# Side-chain replacements in a minibinder against an anti-sigma factor antagonist

Target, an anti-sigma factor antagonist from Planctomycetaceae (possibly one domain of it): MIHFHTYHLDGSDDVLIVELAGRLDTDSAETFFKRLDEEIENGHVKLVFDCHKLEHVSSLGFGMMIRGHSRVQKVDGAVRFARLEGIIAEAFQVVGFHKLFDNYESVEAAVASVA

Starting minibinder, 91 residues: SDYEGMSVEELAKEALKAVDRFLEERGSFYDSDAKKSVVSFFASLREVAKKKNLEVKVKLPTDEASADLLFDIFKASPVFDYLFLALLAQQ

The two are predicted to dock like this:
């Protein structure tokens, strides 16, 4: 099961922070993409995914993240990752996913990168 | 499941077979360059499995047509989950 918590940092209303917690797998991968697509349609094209609580990403989860990358690029948006570390960072590296997105040590740094 | 207990090399081989079956059954609905890119991606993962992550370059395609094909392939079989876990455990 995946949980989403969205917010903005003070003074950065144009950057939506999406905290990911739990497992991005078969049951949640389409929900993740659907949520991303809704945020883009609502005008949120600068997104920071905070991965501090992300525990697992399945093959379908990776597929949705790749589709999400393509969707954001179509609208000249930006996606950044924050706090992608440990075993999940290693999984991203194995499949080459780390080459698609910039990853930052903090949410604040990721937000600053798209200012 | 059938994939429990398989080595990473066996899983990589089974994953390519699953891709080949998917493309034989459904490939006419997909762009030919996307099919080439996706096959190349799974071939690069098999090389990672063989060489125990000896700096083999993984060729992840990111264009929309390839992303759509990859998503549909991943949805079609659990073998890819087992492969990704085995690759991670290897390195």

The site was mostly helical, combining hydrophobic target residues such as L60, F62, I66 and V95 with the charged E30, R67 and K74. The binder covered it with helices 3 and 4 and the loop before helix 3.

All structures and binding outcomes here were computed, not measured. Each variant was built on and compared with the best design so far, called the reference.

## L60F

The predicted call on L60F was reduced binding. In the binder's loop, leucine had rested against target I66, F97 and L100. Phenylalanine added F62 and V95 but gave up L100, so the rigid ring may have fitted differently without fitting better.

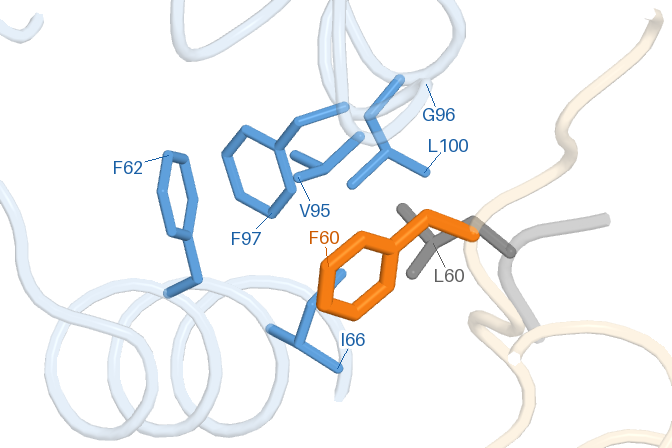
L60F, with the old side chain gray, the new one orange, and target residues including F62, I66 and F97 blue. In every panel, a dashed line is a polar contact in that particular model; the text counts only contacts that most of the models share.

## L45S

L45S versus the reference gave a large predicted advantage to the reference. This helix 2 leucine had only grazed target V94. Serine made no lasting contact, and binder V58 lost target V95. Such a large penalty suggested that the leucine supported the binder's own fold, a job poorly suited to a small polar residue.

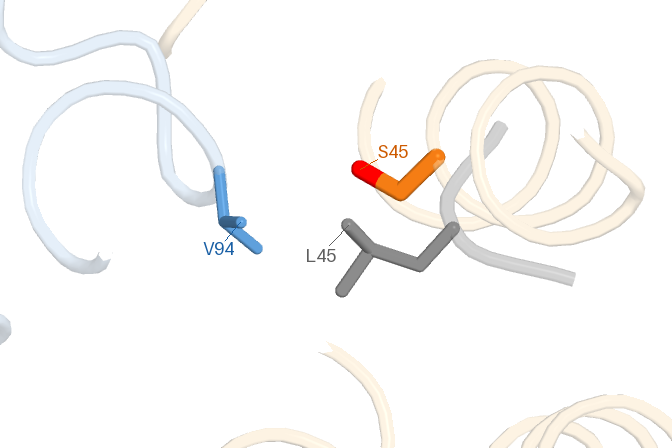
L45S beside target V94.

## L88A

With L88A, predicted affinity stayed where it was. Alanine on helix 4 still reached target I87, E90 and A91, so leucine's extra bulk appeared dispensable.

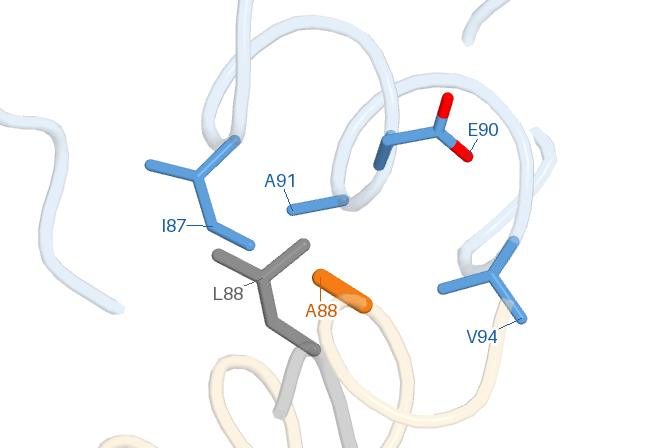
L88A with target I87, E90, A91 and V94.

## A67R

Carrying A67R, the binder was predicted to be weaker than the reference. The helix 3 alanine had sat against target I66 and R67. Arginine hydrogen-bonded to target S70 and the I66 backbone, but binder T62 lost target L100, and binder K75 lost its salt bridge to E30. Accommodating a long cation near target R67 probably cost more than the new bonds returned.

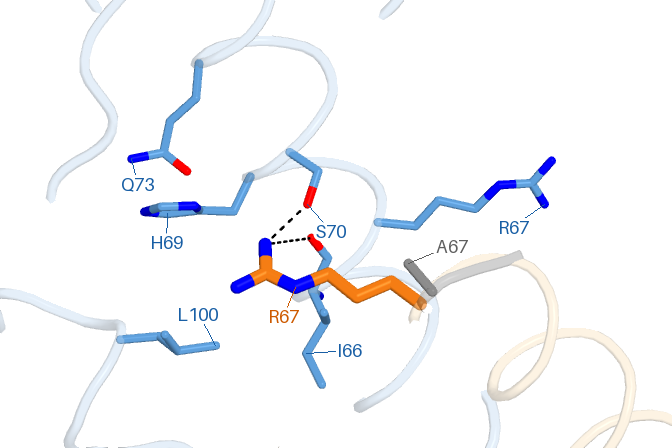
A67R with target I66, R67, S70 and L100.

## F71V

Once F71V was introduced, the binder became tighter in the model. The helix 3 phenylalanine had spread across target E30, L60, M64 and R67, whereas valine settled on G63, M64 and R67. A compact side chain may have let the helices nest better over that glycine. This variant became the reference.

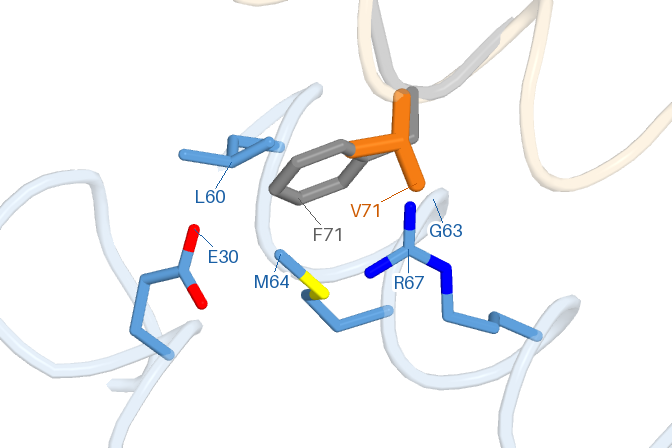
F71V with target E30, L60, G63, M64 and R67.

## L60F and A67V

Against the reference, the L60F/A67V variant tied on predicted affinity. Binder F60 added target F62 and V95, this time keeping L100, while V67 retained alanine's partners. The earlier L60F penalty was absent, but either A67V or the inherited F71V could have accounted for that. The pair was not kept.

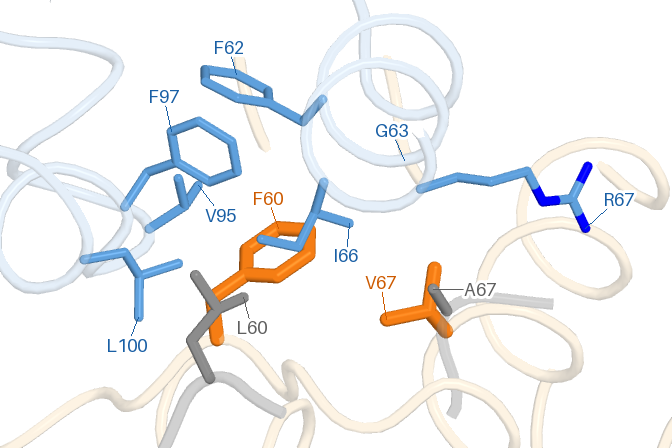
L60F and A67V with target F62, I66, R67 and L100.

## F80M and L87A

For F80M with L87A, both on helix 4, the prediction was reduced binding. Position 80 only skimmed target S59 with either residue, while A87 largely gave up leucine's packing against V94. Binder Q91 also lost V94. Poorer coverage of that valine was a plausible cause, although neither replacement was tested alone.

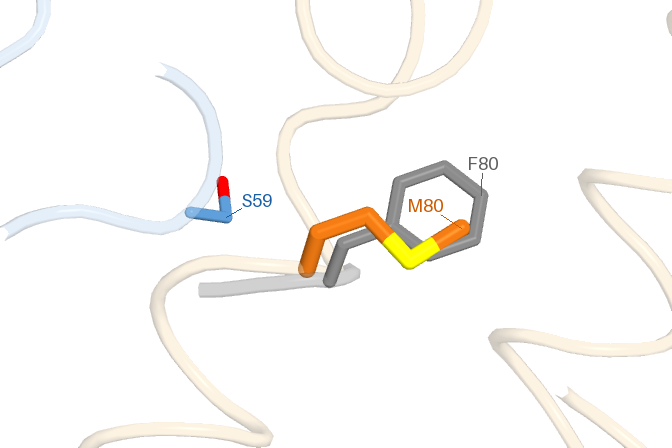
F80M beside target S59.

## L54G and E64S

L54G plus E64S versus the reference came out as a predicted tie. Glycine removed the loop leucine's contacts with target Q93 and V94. On helix 3, serine exchanged a salt bridge to target K74 for a hydrogen bond. Neither original side chain looked essential.

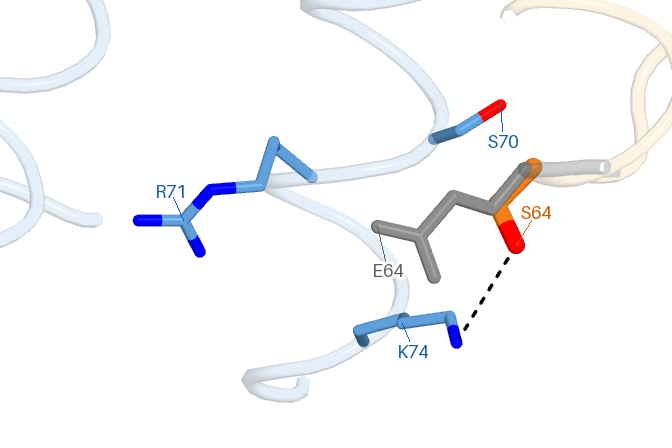
E64S with target S70, R71 and K74.

## V71W

With V71W, computed affinity fell. Tryptophan kept valine's partners and also reached target A29, E30 and L60. Both aromatics had now done worse than valine despite touching more of the target, which suggested that bulk here hindered close helix packing.

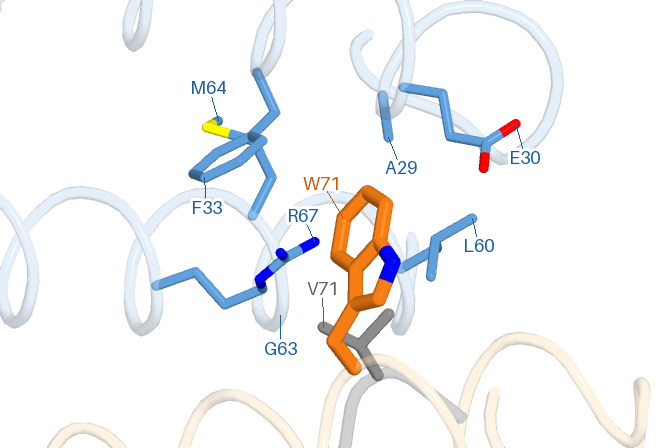
V71W with target A29, E30, L60, G63 and M64.

## F74L and F84L

Carrying F74L and F84L, the binder was predicted to be stronger than the reference. On helix 3, L74 kept target S59 and L60 but released G63. On helix 4, L84 kept F62 and traded S59 and V95 for S58. Binder E55 also gained hydrogen bonds to target Q93 and H98. Smaller hydrophobes may have seated both helices better, though the credit belonged to the pair. Both were carried forward into the new reference.

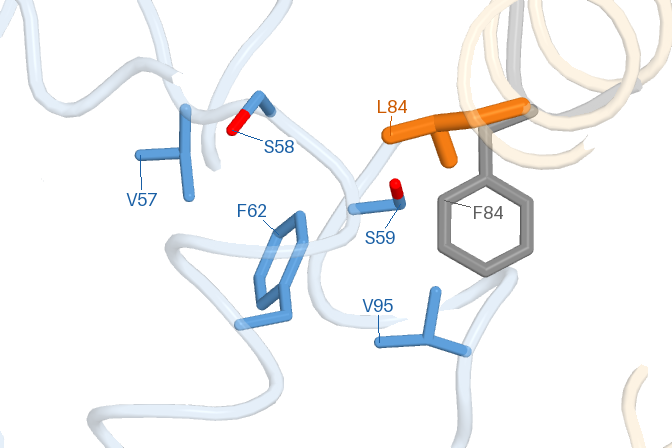
F84L with target S58, S59, F62 and V95.

## F41I and L74I

Once F41I and L74I were introduced, modelled binding became neither tighter nor weaker. Position 41 on helix 2 lost a marginal contact with target V95, and I74 covered S59 and L60 as leucine had. Binder E55 lost its hydrogen bonds with no net penalty.

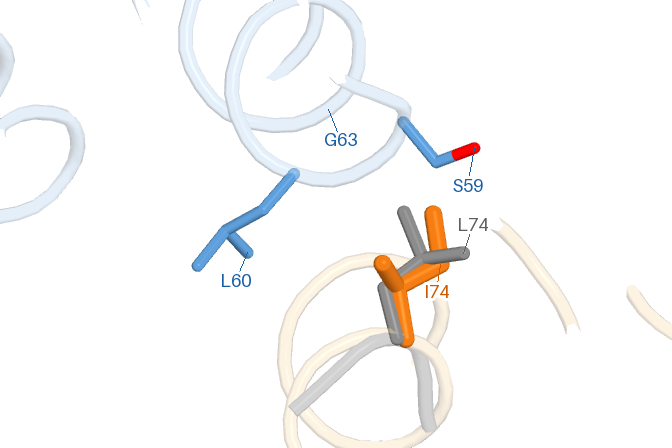
L74I with target S59, L60 and G63.

## E55M

Against the reference, the E55M variant tied on computed affinity. The loop glutamate had hydrogen-bonded to target Q93 and H98, whereas methionine found no stable partner. Those bonds were apparently worth little, perhaps because water competed for them.

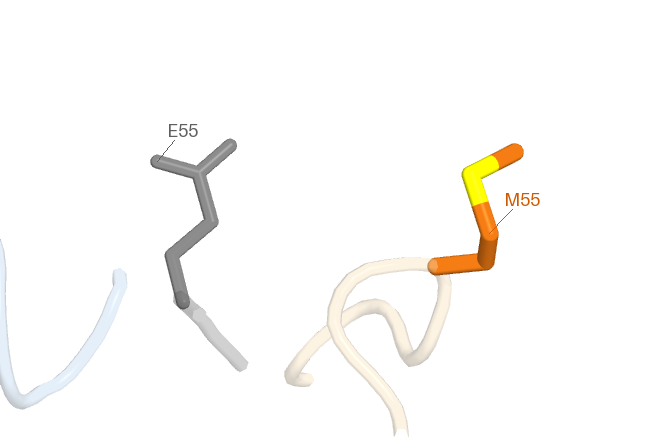
E55M, with the old binder overlaid on the new pose and no target residue near enough to draw.

## L60M

The predicted call on L60M was no effect on binding. Methionine kept target F97 and L100 and added I66 and V95. The patch seemed to accept a flexible hydrophobe without rewarding its longer reach.

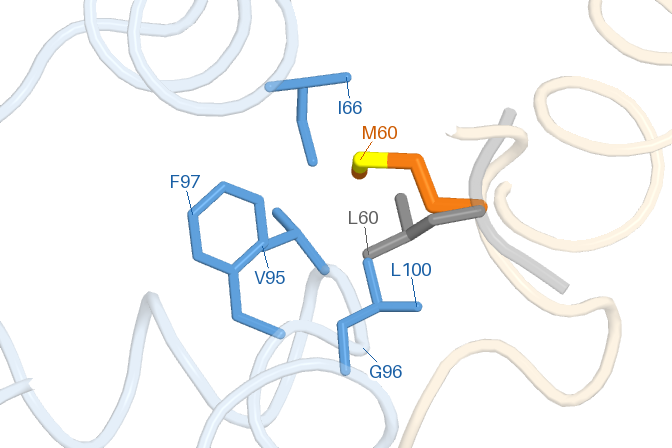
L60M with target I66, V95, F97 and L100.

## E64D

E64D versus the reference was a tie in the model. Aspartate preserved the salt bridges to target R71 and K74 and added a hydrogen bond to S70. Either acid appeared to suit this basic patch.

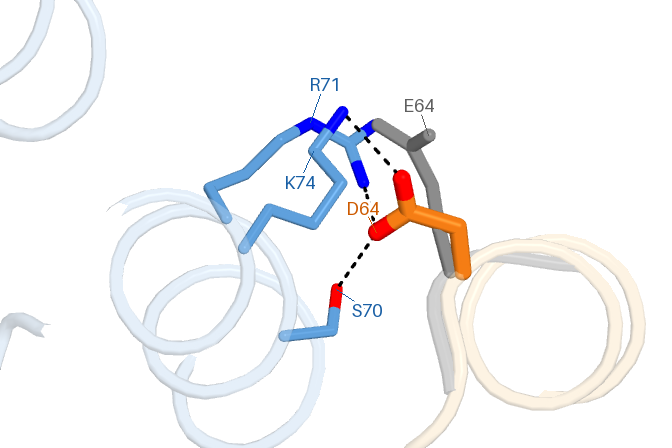
E64D with target S70, R71 and K74.

## E55Y

With E55Y, expected affinity held steady. Like methionine, tyrosine lost target Q93 and H98, and neighboring binder V56 came off V95. This supported the view that position 55 contributed little.

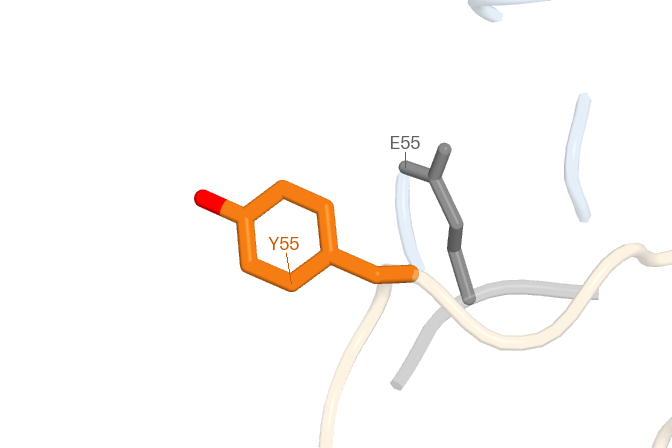
E55Y, with the old binder superimposed on the new pose and no target residue within drawing range.

## T62S and D68N

Carrying T62S and D68N, the binder was predicted to be no different from the reference. In the loop, serine kept target L100 but lost H69. On helix 3, asparagine gave up the salt bridge to R71 and merely brushed R67, so that charge pair seemed optional.

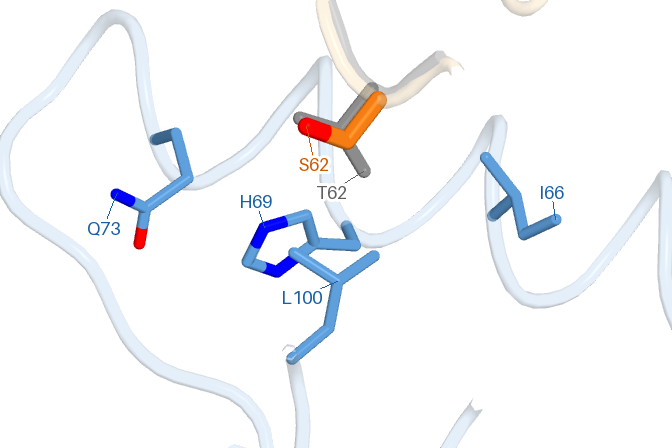
T62S with target I66, H69, Q73 and L100.

## L84M

Once L84M was introduced, predicted binding neither tightened nor weakened. Methionine retained target S58 and F62 and added S59 and V95. Either aliphatic side chain seemed sufficient here.

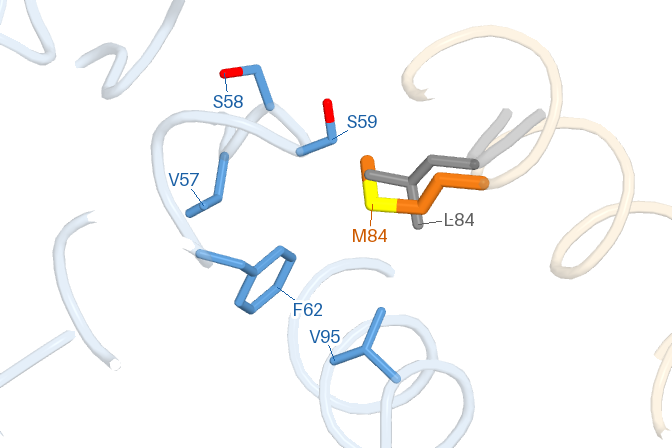
L84M with target S58, S59, F62 and V95.

## D81A and L88I

Against the reference, the D81A/L88I variant lost on predicted affinity. On helix 4, D81 had hydrogen-bonded to both the side chain and backbone of target S59, whereas alanine managed only a bond through its own backbone. I88 kept target I87 and A91 but lost E90. Since position 88 had tolerated alanine, D81A was the likelier cause, though isoleucine's branching could also have mattered.

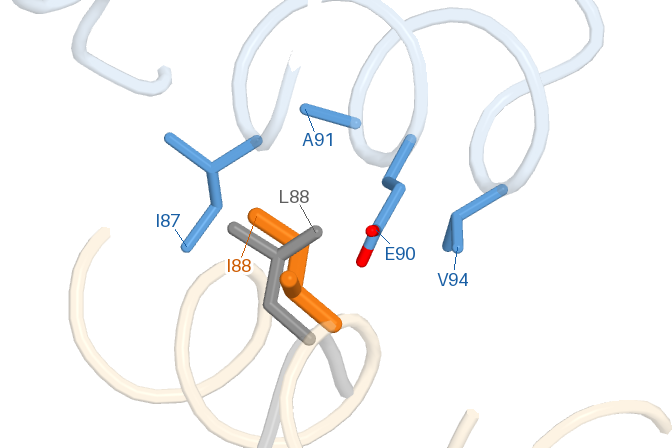
L88I with target I87, E90, A91 and V94.

## E55R and P61G

For the loop replacements E55R and P61G, the predicted call was reduced binding. Arginine lost target Q93 and H98, and glycine lost proline's faint contact with I66. Other replacements at 55 had shed the same bonds harmlessly, so added loop flexibility from glycine was a reasonable suspect. An effect of the positive charge could not be excluded.

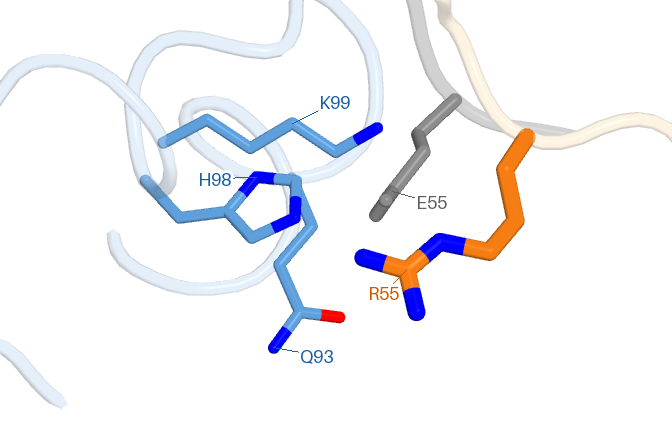
E55R with target Q93, H98 and K99.

## The final design and what the target wanted

The best design carried F71V, F74L and F84L. It was predicted to bind far better than the start, with a confidently modelled interface.

Final sequence: SDYEGMSVEELAKEALKAVDRFLEERGSFYDSDAKKSVVSFFASLREVAKKKNLEVKVKLPTDEASADLLVDILKASPVFDYLLLALLAQQ

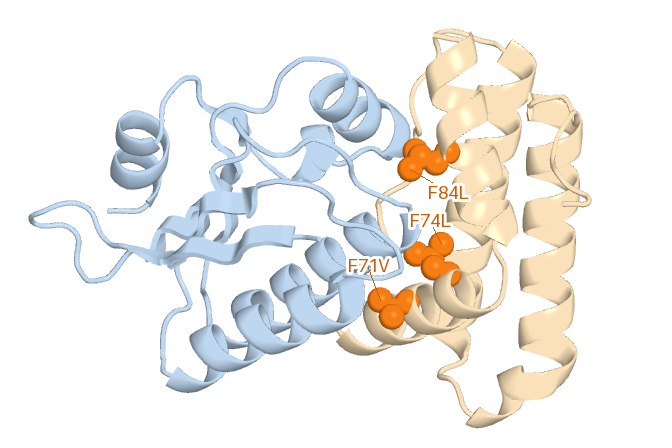
The final complex, with the target pale blue, the binder pale orange, and the side chains changed by F71V, F74L and F84L as orange spheres.

The predictions favored moderately sized aliphatic side chains at the center of the interface. That meant valine at binder position 71 over target G63 and M64, leucine or isoleucine at 74 against S59 and L60, and leucine or methionine at 84 against F62.

Around that center, they favored a small residue at binder position 67 and leucine or methionine at 60. Paired replacements gave more tentative support for keeping D81 bonded to target S59, L87 against target V94, and P61 in the loop. Binder positions 55, 62, 64, 68 and 88 each tolerated at least some change.

The predictions argued against aromatics at 71, arginine at 67, and serine in place of the probably structural L45. On this surface, reaching more target residues was a poor guide to better predicted binding.